# A helical minibinder against an ABC transporter domain protein

The binder covers a surface of loops and short helical stretches, where aromatic and aliphatic side chains lie among polar ones. This surface belongs to an ABC transporter domain-containing protein from Gammaproteobacteria. All structures and binding changes here are computed predictions, not observations.

Target sequence: MSALIIQNLHVEYPDKLLFGDVNLKVEDDEIVAVRTQVLDGGTSLLRAIGGYLNGVEGQVFLDDLDLLVDGHATTKHRIGYVYETDGLVSLYNVLHNIGLPLQFHTDLSQEEIWTRVREIGGRLQLEDQIYGLQPFELNDVQTRMVTLARALITRPRLLLVDELEGGMSEEFLAATMETLRAFQREEPMPIIMTTASDVVLEAADRTFSIENCDLLPFELTA

Starting binder, 65 residues in two helices: MSSKEKSFLEYISEAAKRFRETMEELEKAIESGELNDEVIERLKRKLMVVVYIVYLAFRVIRGSQ

Co-folded model of the target and the binder:
Amino acid sequence: MSALIIQNLHVEYPDKLLFGDVNLKVEDDEIVAVRTQVLDGGTSLLRAIGGYLNGVEGQVFLDDLDLLVDGHATTKHRIGYVYETDGLVSLYNVLHNIGLPLQFHTDLSQEEIWTRVREIGGRLQLEDQIYGLQPFELNDVQTRMVTLARALITRPRLLLVDELEGGMSEEFLAATMETLRAFQREEPMPIIMTTASDVVLEAADRTFSIENCDLLPFELTA
Amino acid sequence: MSSKEKSFLEYISEAAKRFRETMEELEKAIESGELNDEVIERLKRKLMVVVYIVYLAFRVIRGSQ
């Protein structure tokens, strides 16, 4: 039984069809990568799956709960979502930003939250000196990794990642993919990533592309 | 009501509830003369969560704009 089931996903606006009929099942031990080019709608696909887009028809089941119908806040915190415009809270430093989901959703002490923040940050290769920085003081790679840490700290049931690779060396990106795999092995969760990077595509279990408003299998080796 | 509108209302309701509770705690601390650095820092952390919840609410709505 698949952990994530996308059935007949349809998204159409008055002057544009985004997705005609998308169907996909993702197991909780799988990483699925969607190869994207400029203006392919990859961000919109992830938003539709996560329940953050209007006008979406069809069904998206996460463990038998239809994400397109359920608006409960506690369900949303089970979804880790990382994308370029999902900014950090600019008023708070890195340490606080990463810990905010735990402060919201748990009764953990502040010291326990900080311990978990440093633990996950260490696994994502965040250096100690950045925890006191404000978001505007971070470079692009640091910002993406801090956002990823915030998304992962609750050990979500579903992880949606929009173009992680920006600014990262291929070696660093590959190491990050190994880290995501380790998190997935510890607590199974389906992962869907949009990407233009061969590193991400090669690390995924299955790869797709968006063609003619549809999600089609994509082959790395031709 | 759509899933996204339900999410927004859930977040706003939770934020409002937590904000009211935090302000009540602050008022009691002032009235009792117990507003010290530890209480101030705890209240600040509670307000940080309120701001985060509002951020989540607007993230949900922004996807439609």

Each mutant is built on and compared with the parent, meaning the best design so far. The first parent is the starting binder, which has no reliable placement on the target.

## 1. K4→D/R45→L/I53→L/R59→K

With K4→D/R45→L/I53→L/R59→K, the binder is predicted to bind the target less tightly. The swaps reverse a charge on the first helix and remove one from the second, alongside two conservative changes. Neither design docks reliably, so contacts cannot explain the drop.

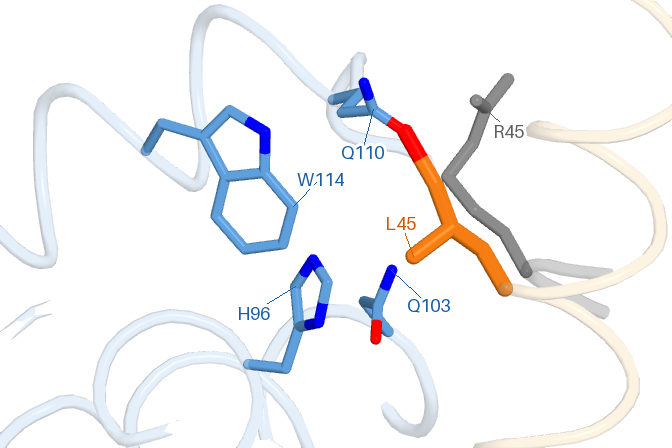
R45→L near target H96, Q103, Q110 and W114, with the old side chain gray, the new one orange and target residues blue. In every panel, a dashed line is a polar contact in that particular model; the text counts only contacts that most of the models share.

## 2. S3→N/K6→T/M48→F

In silico, S3→N/K6→T/M48→F should lower affinity for the target. Two polar residues change early in the first helix, and a flexible methionine in the second becomes a rigid ring. The binder's position remains uncertain, and the parent stays.

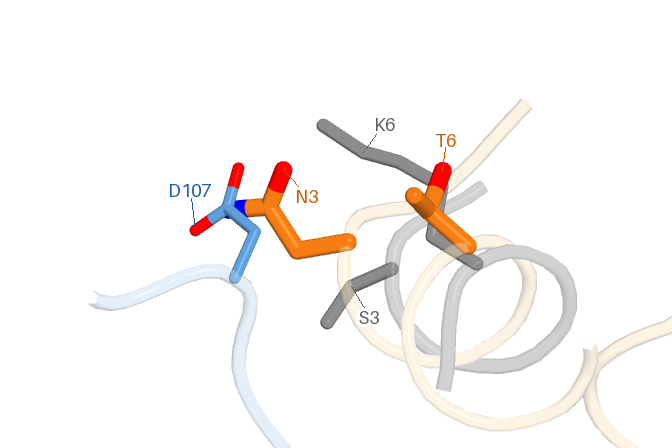
S3→N and K6→T with target D107, the old binder superimposed on the new pose.

## 3. L47→V/V49→M/V51→Y

Under L47→V/V49→M/V51→Y, predicted affinity for the target goes down. The swaps redistribute bulk along the second helix, shrinking one side chain and enlarging two. No trustworthy interface emerges to show which is responsible.

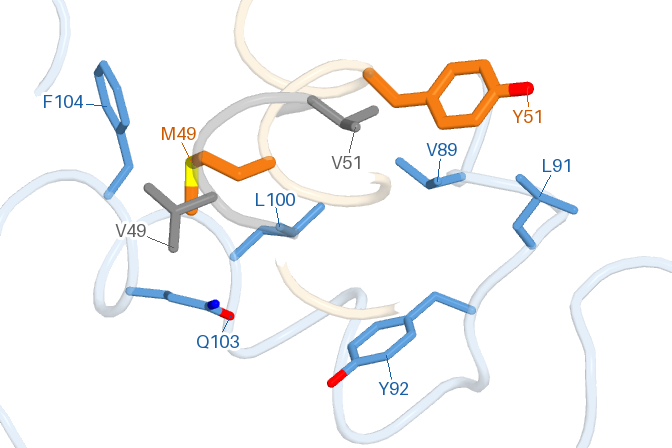
V49→M and V51→Y with target V89, L91, Y92, L100, Q103 and F104.

## 4. Y55→N/R62→Q/S64→L

With Y55→N/R62→Q/S64→L, the modelled binder appears to hold the target less tightly. The far end of the second helix loses a ring and a positive charge and gains a leucine. Without a settled binding mode, the cause is unclear.

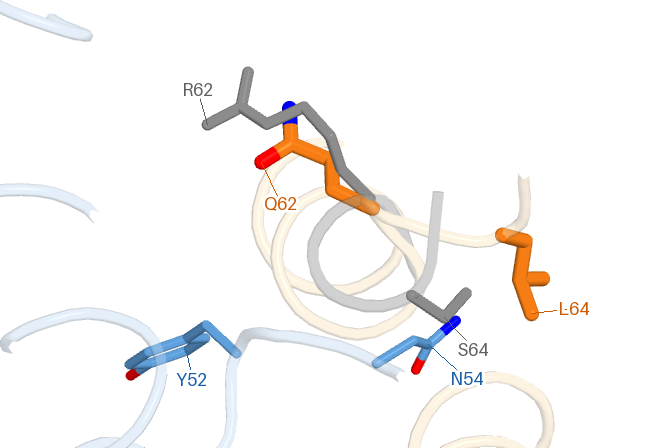
S64→L and R62→Q with target Y52 and N54, the old binder superimposed on the new pose.

## 5. K6→E/Y11→H/L56→M/V60→L

In silico, K6→E/Y11→H/L56→M/V60→L should weaken binding. The first helix takes a charge reversal and a smaller ring, while the second trades hydrophobic residues for longer ones. Docking is again too uncertain to interpret.

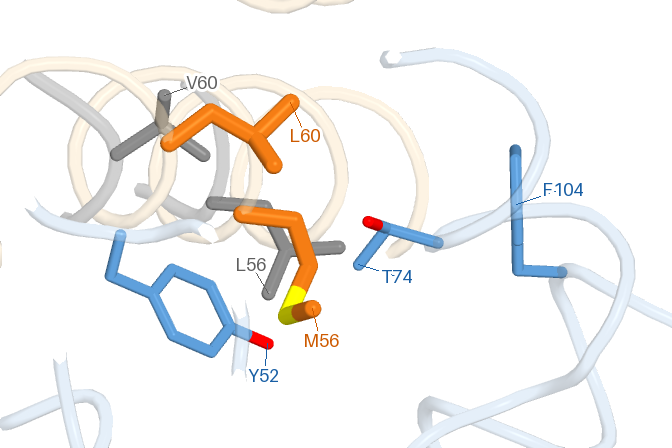
V60→L and L56→M with target Y52, T74 and F104.

## 6. Y52→R/V60→W

Under Y52→R/V60→W, computed affinity falls. On the binder's second helix, an aromatic residue becomes charged and a small one becomes very bulky. There are no dependable contacts to compare, and the starting binder remains the parent.

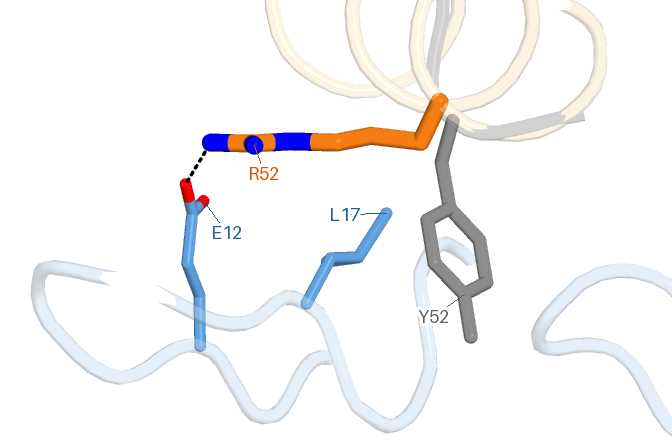
Binder Y52→R with target E12 and L17, the old binder superimposed on the new pose.

## 7. K4→V

With K4→V, the binder is predicted to bind far more tightly. The parent has no defined interface, whereas the mutant settles with V4, near the start of the first helix, against the target loop of Y52, L53 and N54.

A compact hydrophobic side chain probably sits against this loop more easily than a long, charged lysine, which is costly to strip of water. Mutant 1, with a charged aspartate here, fits that reading, although it carries other swaps. K4→V acts alone, so it earns the credit and is carried forward.

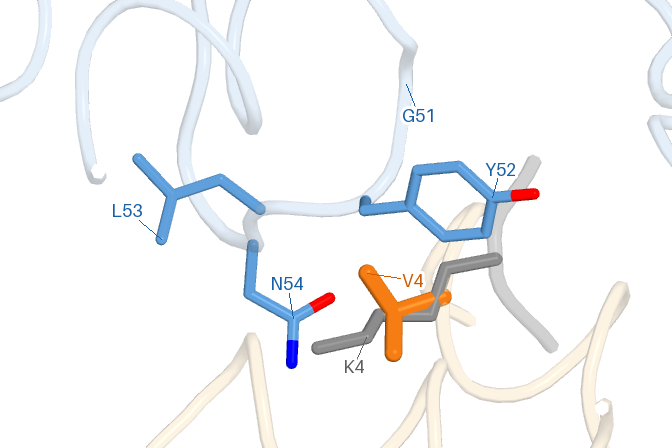
K4→V beside target G51, Y52, L53 and N54.

## 8. S3→R/R45→I

In silico, S3→R/R45→I should raise affinity for the target. Binder S3 only grazes target G51, N54, L68 and H72. R3 lies against target G51 and hydrogen bonds to the backbone of L53, V56 and L68, while its own backbone bonds to N54. Arginine's reach and its fan of hydrogen-bond donors plausibly suit these loops.

On the second helix, I45 gives up R45's hydrogen bonds to target Q103 and Q110 but still rests on Q110. Elsewhere, the backbone of binder V4 gains a bond to target N54, and binder R59 forms a salt bridge with target D86. The contacts point toward R3, but neither swap is tested alone. Both enter the parent.

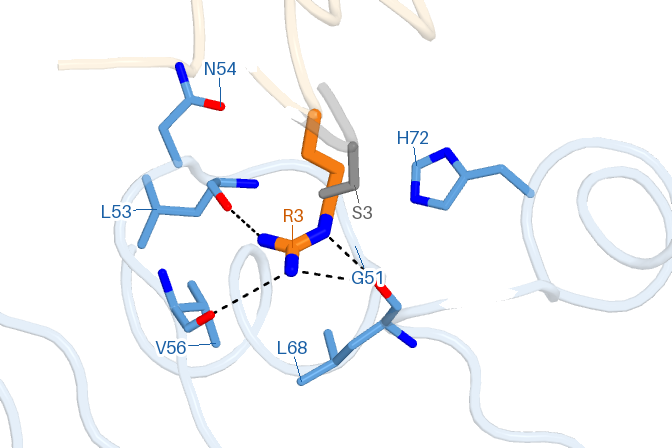
S3→R among target G51, L53, N54, V56, L68 and H72.

## 9. R3→K/E14→P/L56→I/R59→Y

Under R3→K/E14→P/L56→I/R59→Y, predicted affinity drops sharply. In the parent, binder R3 bonds to the target's loops, E14 and L56 touch target F104, and R59 pairs with target D86. The mutant can no longer be placed reliably.

Lysine keeps arginine's charge but lacks its broad donor group, and proline tends to break a helix. Either could contribute, and the swaps cannot be separated.

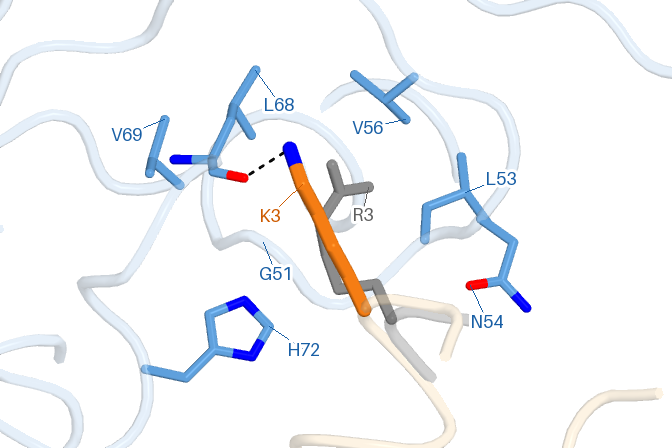
R3→K among target G51, L53, N54, V56, L68, V69 and H72.

## 10. Y11→Q/R18→F

With Y11→Q/R18→F, the binder is expected to bind much less tightly. Both sites are on the first helix. Binder Y11 only brushes target K76 and F104, but R18 lies along F104 and hydrogen bonds to its backbone. A phenylalanine side chain cannot make that bond, which may be part of why the mutant loses its defined position.

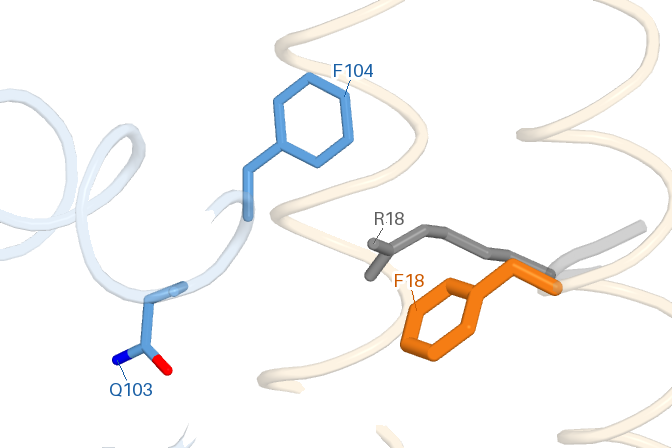
R18→F with target Q103 and F104, the mutant superimposed on the earlier design's pose.

## 11. R18→K/I45→K

In silico, R18→K/I45→K should lower affinity greatly. The parent sets R18 against target F104 and I45 against target Q110, while the mutant has no credible docking. Together with mutant 10, this suggests that neither a ring nor a charge alone replaces R18. Both mutants carry a second swap, however, so that remains an inference.

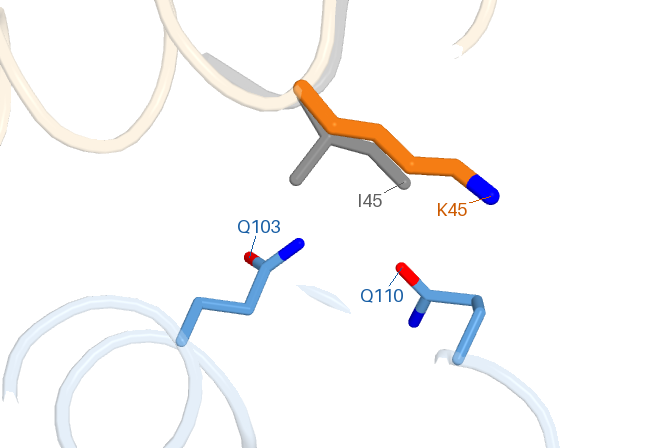
I45→K beside target Q103 and Q110.

## 12. Y11→W/V49→A/I53→R/G63→F

Under Y11→W/V49→A/I53→R/G63→F, computed affinity goes down steeply. The binder shifts on the target. Its W11 meets target Y52 and T75, and the backbone bond from position 63 moves from target R47 to N54. Binder A49 still touches target Q103 and F104, and R53 still touches F104, but these offer less hydrophobic bulk and a charge, respectively.

New contacts form, including a salt bridge from binder R18 to target D107. Meanwhile, binder S2 and R3 lose their hydrogen bonds to target N54, and R3 loses its bond to the target L53 backbone. The gains apparently do not repay the weaker grip on this loop, and the parent stays.

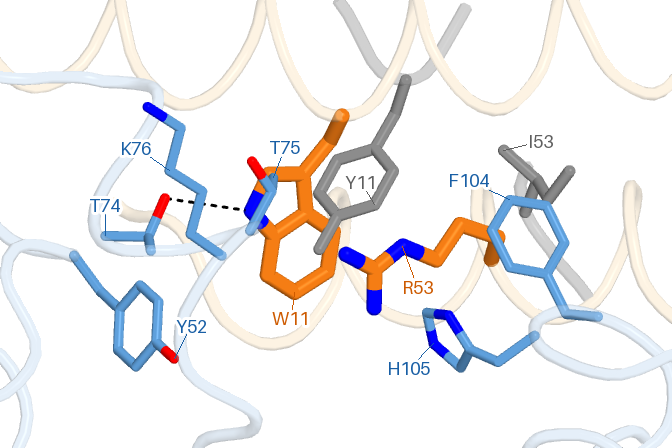
Y11→W and I53→R with target Y52, T74, T75, K76, F104 and H105.

## 13. S2→T/Y55→H/R59→V

With S2→T/Y55→H/R59→V, the binder is predicted to bind more tightly. Just before the first helix, T2 keeps serine's hydrogen bond to target N54 and adds close contact with it. On the second helix, H55 retains the tyrosine's bond to the target G87 backbone and its contact with V89, but loses the bonds to D86 and R150.

Binder V59 leans on target Y83. It gives up R59's salt bridge to target D86, but also removes a positive charge from beside target R150. Added packing and less repulsion may outweigh the lost polar bonds. All three swaps are carried forward, with no separate credit.

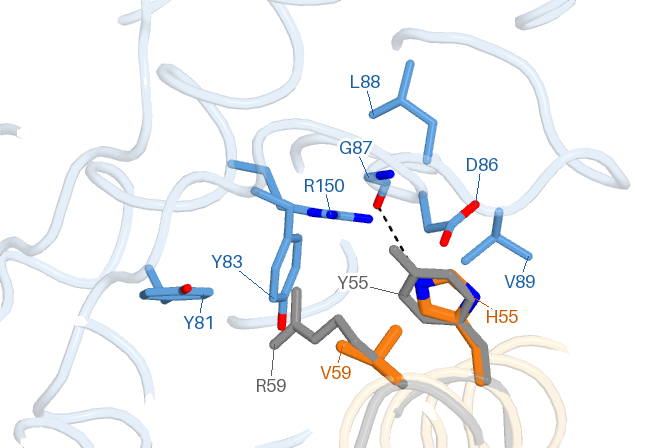
Y55→H and R59→V with target Y81, Y83, D86, G87, L88, V89 and R150.

## 14. V49→N

In silico, V49→N should reduce affinity substantially. Binder V49 sits against target Q103 and F104. N49 still touches F104 and now hydrogen bonds to Q103. Binder I45 also gains contact with Q103, but on the first helix E10 loses its hold on target H72 and the A73 backbone, and Y11 leaves A73.

As a lone swap, this ties the loss to position 49. The likely reason is that an amide beside a phenyl ring gives up water without enough in return. A new hydrogen bond need not improve a design.

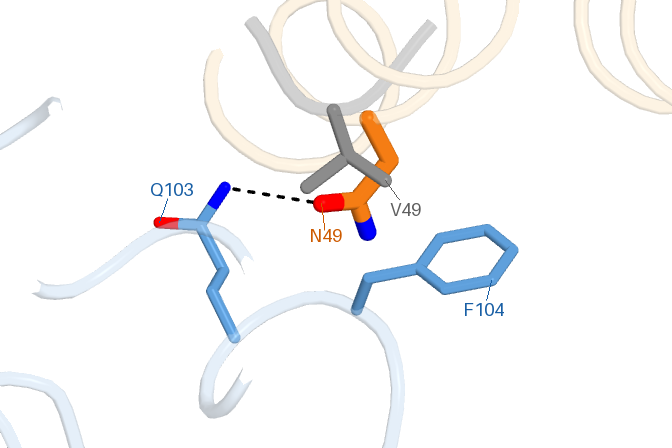
V49→N beside target Q103 and F104.

## 15. S7→L/E10→D/V60→N/I61→Y

Under S7→L/E10→D/V60→N/I61→Y, predicted affinity goes up. Binder S7 scarcely reaches target A73, whereas L7 rests on target Y52, a natural partner for a hydrophobic side chain. The shorter D10 keeps the bond to the target A73 backbone but loses E10's packing against H72 and A73.

On the second helix, N60 preserves valine's contact with target Y52 and adds a hydrogen bond to target Y83. Position 61 has no lasting target contact in either design. Elsewhere, binder R3's bond to the target V56 backbone shows up again, I45 picks up target Q103, and M48 loses target L100. L7 and N60 are plausible contributors, and all four swaps enter the parent.

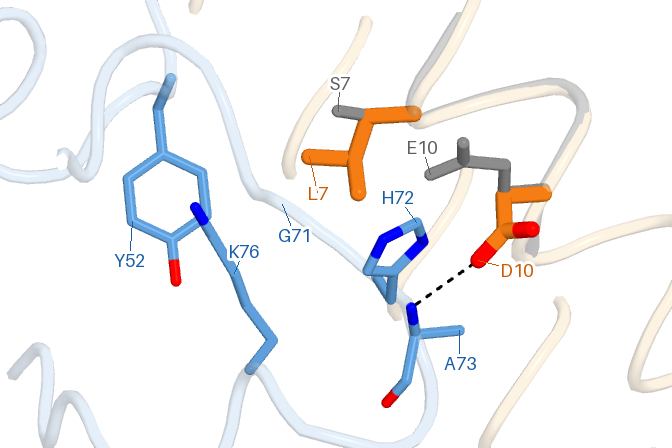
E10→D and S7→L with target Y52, G71, H72, A73 and K76.

## 16. L7→V/I53→T/H55→R

With L7→V/I53→T/H55→R, the modelled binder appears to bind far less tightly. In the parent, L7 covers target Y52, I53 touches target F104, and H55 engages target G87 and V89. The mutant has no dependable placement. Shorter or more polar side chains may cover the two rings poorly, and R55 could bring a like charge near target R150, but no single cause is isolated.

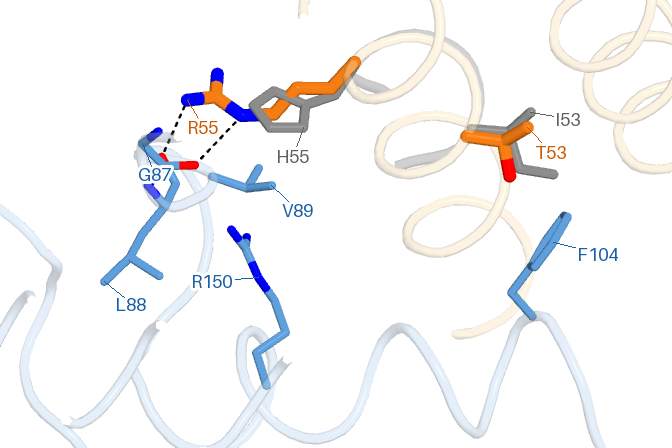
H55→R and I53→T with target G87, L88, V89, F104 and R150.

## The best design

Mutant 15 is the best design overall. It carries S2→T/S3→R/K4→V/S7→L/E10→D/R45→I/Y55→H/R59→V/V60→N/I61→Y. It has a confidently modelled interface and is predicted to bind far more tightly than the starting binder.

Final sequence: MTRVEKLFLDYISEAAKRFRETMEELEKAIESGELNDEVIERLKIKLMVVVYIVHLAFVNYRGSQ

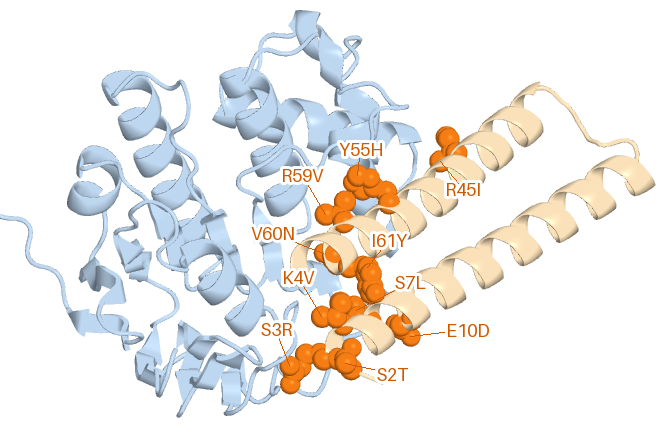
The final complex, with the target pale blue, the binder pale orange and side chains that differ from the start as orange spheres.

## What the target wants

At the target loop from G51 to N54, the predictions favor a compact hydrophobic residue at binder position 4, the best-supported gain. With less certainty, they favor arginine at 3 to bond to the target's backbone, a small hydroxyl-bearing residue at 2 for target N54, and leucine at 7 against target Y52.

Around target F104, they favor hydrophobic cover from binder V49, Y52 and I53, with R18 bonding to the target's backbone. Binder M48 and V51 extend the nonpolar face to target Y92. Toward the edges, the favored design has an acidic residue at 10 for the target A73 backbone, histidine at 55 for the target G87 backbone, and V59 and N60 at target Y83.

The predictions argue most directly against lysine at binder position 4 and asparagine at 49. Combined swaps also caution against replacing R3 or R18, putting proline in the first helix, making position 53 polar, or placing positive charge near target R150.